# Mutating a nanobody against a Campylobacter helveticus AAA family ATPase

The surface that this nanobody covered on the AAA family ATPase from Campylobacter helveticus was built from helices and β-strands. It mixed leucine, isoleucine and phenylalanine side chains with positively charged lysines and arginine. The target sequence may represent just one domain of the protein.

Target sequence: MIFIIGGESHTGKSLLAQNLLRKTSFPYLSLDLIKMGFVKLKNPPFKVDEDEKIANFFAPFLNNFIQSALENQQNYIIEGVYLRPKKLQKWLKNDECKILFFYFFLRRILNKIMR

Starting nanobody (VHH), 126 residues: QVQLVESGGGLVQAGGSLRLSCAASGNIFDFKFVGWYRQTPGSQRELVATILYIFNDKAGNTNYVDSVKGRFTISGDNAKNTVYLQMSSLKPEDTAVYYCNLDQPGYYTEEVYEYWGQGTQVTVSS

Predicted starting complex, target first:
Amino acid sequence: MIFIIGGESHTGKSLLAQNLLRKTSFPYLSLDLIKMGFVKLKNPPFKVDEDEKIANFFAPFLNNFIQSALENQQNYIIEGVYLRPKKLQKWLKNDECKILFFYFFLRRILNKIMR
Amino acid sequence: QVQLVESGGGLVQAGGSLRLSCAASGNIFDFKFVGWYRQTPGSQRELVATILYIFNDKAGNTNYVDSVKGRFTISGDNAKNTVYLQMSSLKPEDTAVYYCNLDQPGYYTEEVYEYWGQGTQVTVSS
């Protein structure tokens, strides 16, 4: 089972990922940390502010990672802002891969209970 | 498409108990926020209790309004796609139509889909 958590970073995405981590104990993968690993290479494939180039670079990486993890029956939580829905469409009907953009869902919940 | 059907309402004396059920059918996701609301004639619907499911979590994360804390318990059975409201120590002021509400995120979208049931009447006589 793989959870992919995308969307705006300032709005509780990390809080949701931490709650899911506590409930599942799945390994947590931050794409921001992996991005900084690439940016700090001697010949980096992108600069830190090239968002579209970073997203295009990560798309084949993520698709191959997800494929390998599912083949090995591994579980992961993958969190980041460079997740593009169109780049991950091959997983759309796979019940073992859940791609979620939780920002507006969390806002609706907070609006209903924070009164 | 999702459909919600409430049941278990009826007439009960003060101090009594009722168990409401909300059965969901259709495309139900692993991440959902289910709430019980109540409405009296001439008033807006008000929140009573909520349960948040983040994953195949059996327990869910519950929240209650102050007026029902300690008397009402929200719970769920994900195998049956059903949420319950156990109502105890009922008071005449608990008399209302009770509605089930579901919010769930879409996959591959930022949309949140909201559904309502038709309601079930609870009447508490003194």

Residues are numbered sequentially along each chain, without an antibody numbering scheme, and CDR1, CDR2 and CDR3 are the binder's variable loops. All structures and binding effects here were computed, and experiments might show something different. Each design was made from, and compared with, the best one so far, called the working design.

## Design 1: Y108N

The Y108N variant showed better predicted binding than the starting nanobody. With tyrosine at this CDR3 position, the binder could not be placed reliably on the target. With asparagine, it hydrogen-bonded to the backbone of target L92 and I99 and rested against both residues, while its own backbone made a hydrogen bond with that of I99.

Asparagine's short amide suits exposed backbone, and it probably let the loop approach the target strand more closely than a bulky ring could. This variant became the working design.

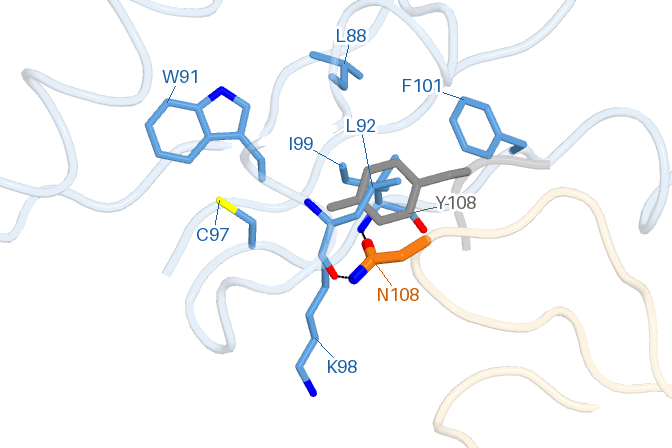
Y108N near target L92, C97 and I99, with the old side chain in gray, the new one in orange and target residues in blue. In every panel, a dashed line is a polar contact in that particular model; the description keeps to bonds found in a majority of the models.

## Design 2: F55K, D57S and D103S

Predicted affinity after F55K, D57S and D103S stood far below that of the working design. In CDR2, F55 had lain against target L20, K23 and T24, and D57 had formed a salt bridge with K23. In CDR3, D103 had paired with target R108 and K112.

The variant had no dependable docked position. Removing acids and adding a lysine opposite basic residues plausibly spoiled the charge match, although no single mutation could be blamed.

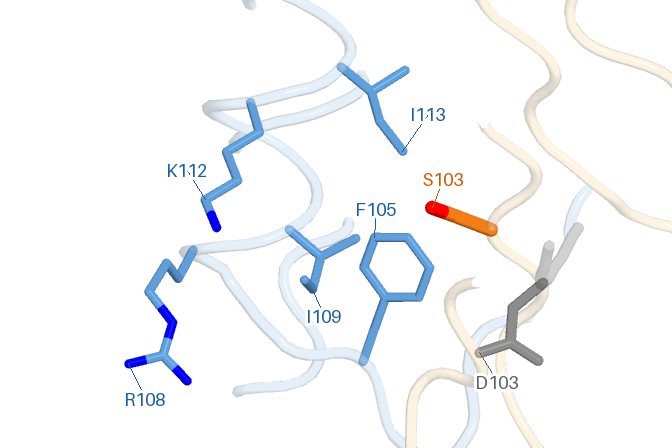
D103S, with target R108, K112 and their neighbors.

## Design 3: F55P and D103G

With F55P and D103G in the binder, the complex was expected to be much less stable. The ring that had met target L20, K23 and T24 was gone, as was the carboxylate that had bridged to target R108 and K112, and no convincing arrangement emerged. Proline restricts a backbone and glycine loosens it, so CDR2 and CDR3 may also have changed shape.

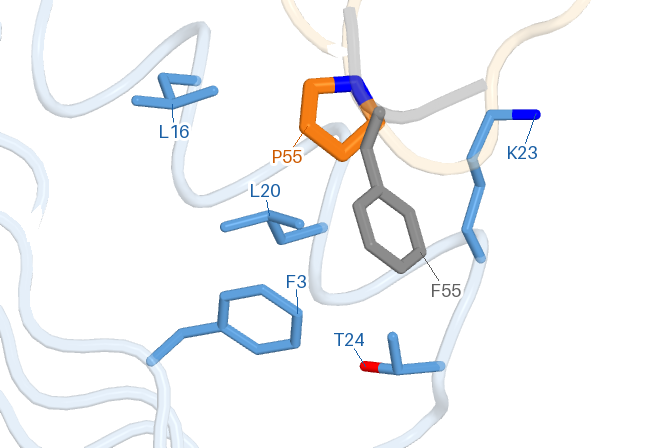
F55P overlaid on the earlier design's pose, beside target L20, K23 and T24.

## Design 4: K58R and N108Y

The binder bearing K58R and N108Y was predicted to hold the target less well than the working design. K58, in CDR2, had made no consistent contact, whereas N108 had bonded to the backbone of target L92 and I99. The binder's placement became uncertain again. Because N108Y reversed the gain of design 1, it was the likelier cause.

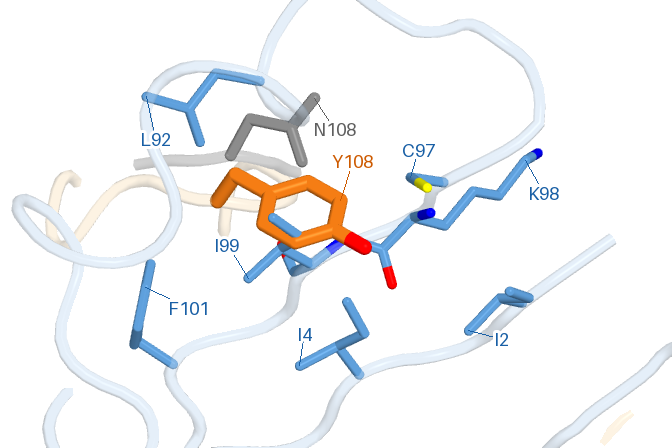
N108Y superimposed on the earlier design's pose, near target L92, C97 and I99.

## Design 5: F33I

The prediction was that F33I weakened binding. F33, in CDR1, had nestled among target F105, I109, K112 and I113, a largely hydrophobic helical face. The isoleucine variant could not be docked with confidence. Since isoleucine is also hydrophobic, this patch seemed to need more than greasiness, perhaps the breadth and reach of the ring.

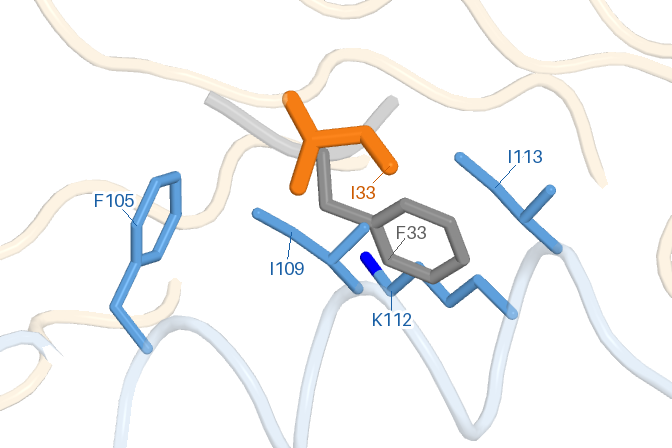
F33I, with target F105, I109, K112 and I113.

## Design 6: Q104W

Modelled binding after Q104W remained comparable. Glutamine at this CDR3 position had only grazed target F105, and tryptophan did no more. A large aromatic group helps mainly when it can be buried, and this position apparently offered little opportunity. The mutation was not kept.

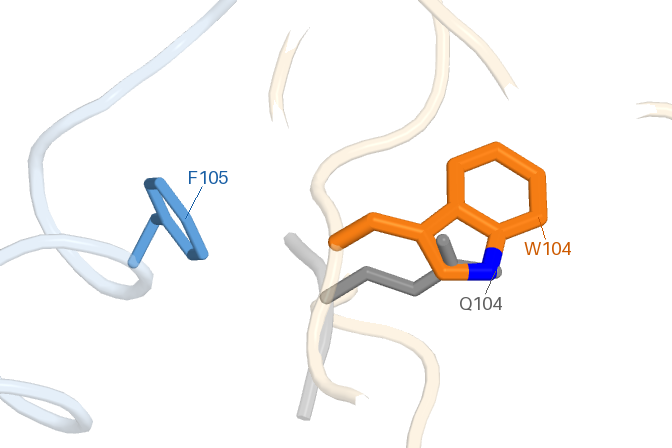
Q104W beside target F105.

## Design 7: T50E, F55P and D103S

The variant with T50E, F55P and D103S showed far poorer predicted binding. T50, in CDR2, had merely brushed target I113, but F55 had covered target L20, K23 and T24, and D103 had engaged target R108 and K112. No reliable complex was obtained. As in designs 2 and 3, F55 and D103 were lost together, which implicated the pair without separating their contributions.

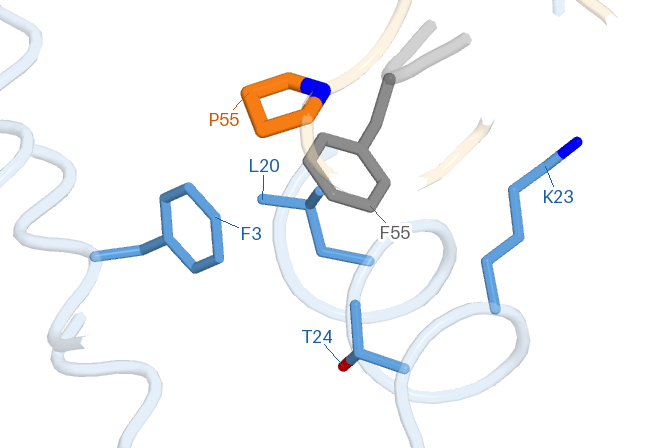
F55P, with target F3, L20, K23 and T24.

## Design 8: D57M and Y107R

Computed affinity after D57M and Y107R fell below that of the working design. The salt bridge from binder D57 to target K23 gave way to a methionine that only skimmed N19 and K23. In CDR3, Y107 had leaned on target K98 and L100, whereas arginine found no lasting partner.

A positive side chain was probably a poor neighbor for target K98, but either loss could have explained the result.

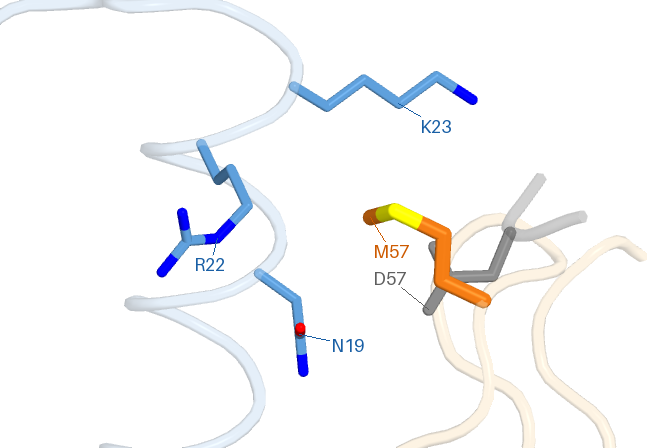
D57M near target N19, R22 and K23.

## Design 9: K32R, F33P and D103N

Once the binder acquired K32R, F33P and D103N, the modelled complex was much less stable. K32, in CDR1, had hardly reached target F105. Binder F33 and D103, however, had supplied hydrophobic packing and salt bridges along the target helix from F105 to I113.

The variant's position was unresolved. Proline lacks the aromatic surface, and asparagine resembles aspartate without its charge, so both holds on that helix may have weakened together.

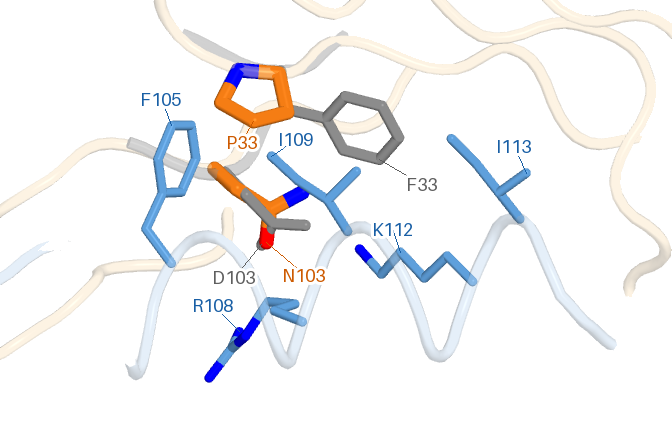
F33P and D103N laid onto the earlier design's pose, with target F105, R108, I109, K112 and I113.

## Design 10: F33V and N108Y

The binder carrying F33V and N108Y was expected to stick far less well than the working design, and it could not be placed with any certainty. Valine shrank the side chain that had covered target F105, I109, K112 and I113, while tyrosine replaced the amide bonded to target L92 and I99. Both an aliphatic residue at binder position 33 and tyrosine at 108 had already been disfavored, so the penalties plausibly added up.

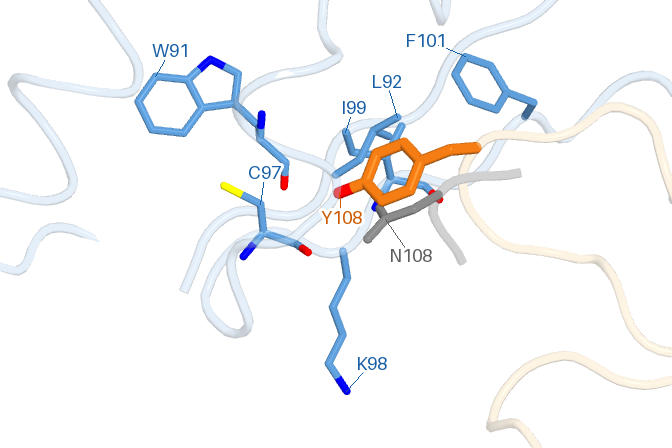
N108Y mapped onto the earlier design's pose, beside target W91, L92 and I99.

## Design 11: K32Q, P105Y and V112F

The forecast for K32Q, P105Y and V112F was greatly weakened binding. Binder K32 had been marginal to the interface. In CDR3, P105 had fitted against target L100 and F105, and V112 against target F104, F105 and R108. Larger aromatic rings may have overfilled these sites, although there was no trustworthy structure of the variant to confirm crowding.

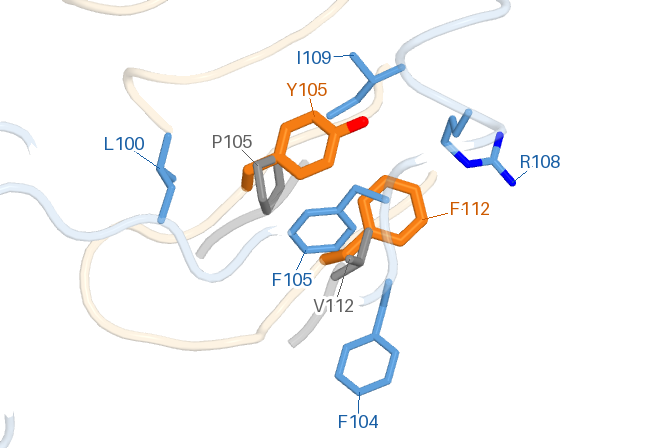
V112F and P105Y among target L100, F104, F105 and R108.

## Design 12: N108F

Predicted binding deteriorated after N108F. Phenylalanine's side chain could not reproduce the hydrogen bonds from N108 to the backbone of target L92 and I99, and the binding geometry became unclear. Tyrosine and phenylalanine had now both fared worse than asparagine, supporting a preference for a small polar group here.

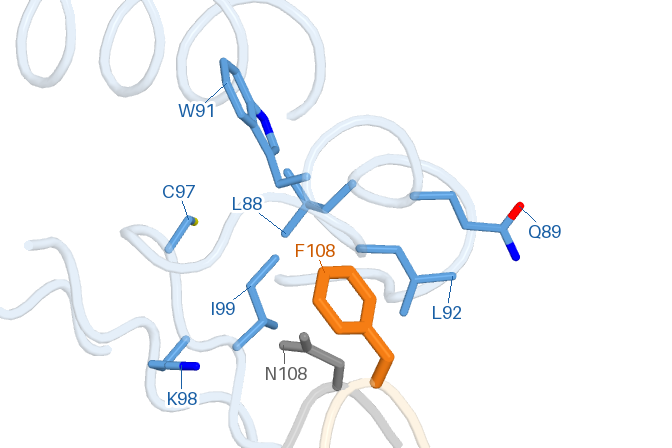
N108F, with target L92, C97, K98 and I99.

## Design 13: P105A and Y107M

The P105A and Y107M variant showed much poorer computed binding. These CDR3 residues had shared target L100, with P105 also touching target F105 and Y107 touching target K98. No well-defined complex remained. Both replacements were nonpolar, so the loss may have reflected shape and rigidity, as rings gave way to a small side chain and a flexible one. The working design still carried only Y108N.

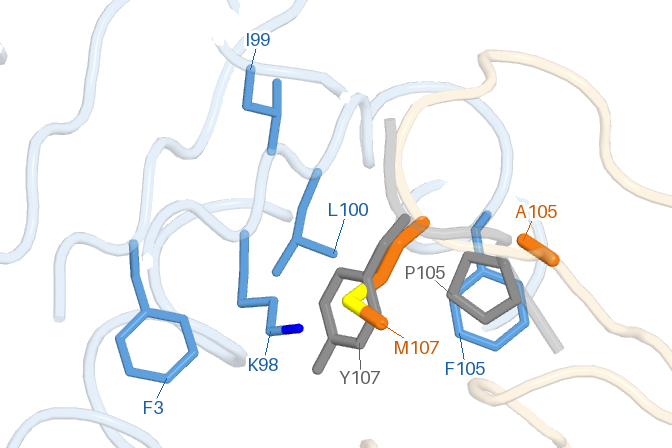
Y107M and P105A near target F3, K98, L100 and F105.

## Design 14: F31I and E110T

Predicted affinity after F31I and E110T stood above that of the working design. In CDR1, F31 had contacted target L16, L20 and L100, while isoleucine instead met target F105. In CDR3, T110 kept the same partners as the glutamate: target P85, F101 and F104.

Threonine may have suited that nonpolar patch better than a charged group, but the contacts did not reveal which mutation helped. Both were carried forward.

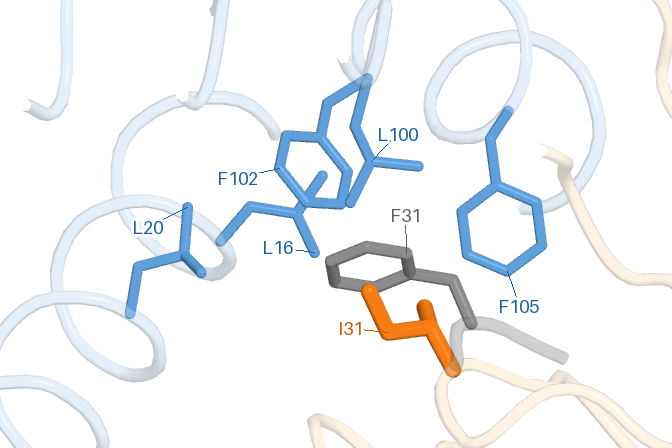
F31I among target L16, L20, L100, F102 and F105.

## Design 15: D30E, I54L and E114D

With D30E, I54L and E114D added, the complex was predicted to be more stable. Position 30, in CDR1, made no persistent contact before or after. In CDR2, I54 had touched target L16 and N19, whereas leucine reached L15, L16 and F102 and hydrogen-bonded through its backbone to N19. In CDR3, the shorter D114 kept the salt bridge to target K112 but lost E114's packing and salt bridge with R108.

A better hydrophobic fit by L54 was a plausible explanation, though it was never tested alone. All three mutations were kept.

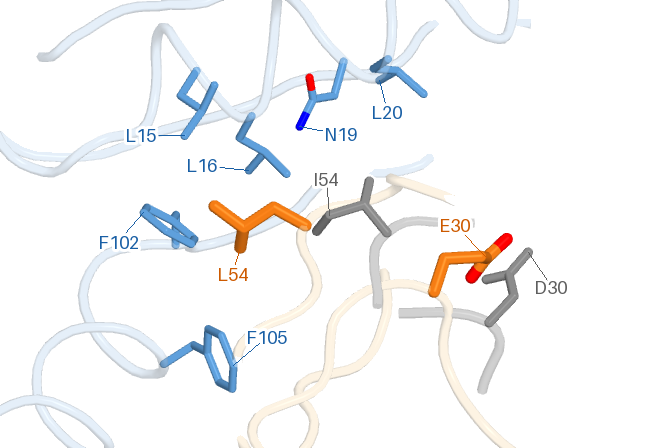
I54L and D30E, with target L15, L16, N19 and F102.

## The final design

Design 15 was the best overall, combining D30E, F31I, I54L, Y108N, E110T and E114D. Its predicted binding was far better than that of the start, though confidence in its modelled interface was only moderate.

Final sequence: QVQLVESGGGLVQAGGSLRLSCAASGNIFEIKFVGWYRQTPGSQRELVATILYLFNDKAGNTNYVDSVKGRFTISGDNAKNTVYLQMSSLKPEDTAVYYCNLDQPGYNTTEVYDYWGQGTQVTVSS

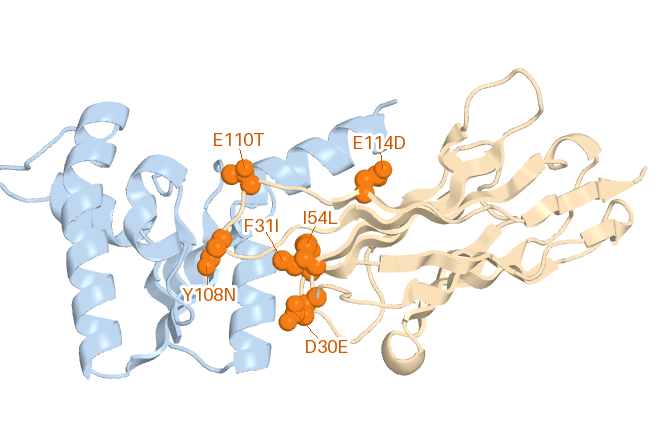
The whole final complex, with the target in pale blue, the binder in pale orange and side chains that differ from the start as orange spheres.

## What this target wants from a binder

The clearest predicted preferences came from single mutations. They favored asparagine at binder position 108, bonding to the backbone of target L92, I99 and, in the final complex, C97. They also favored phenylalanine at 33, spread across the target helix around I109.

Evidence from combined mutations was less direct. It favored acids at binder positions 103 and 114 facing the basic patch of target R108 and K112, compact residues at 105 and 112, and aromatic rings at 55 and 107. In the final model, binder I31 lay against target L16, L100 and F105, binder L54 against target L15, L16 and F102, and the uncharged binder T110 against target P85, F101 and F104.

The predictions disfavored aromatic residues at binder position 108 and smaller side chains at 33. They also argued against combinations that removed D103's charge, stripped the rings from 55 or 107, or enlarged 105 and 112. Extra bulk at the peripheral position 104 brought no predicted benefit.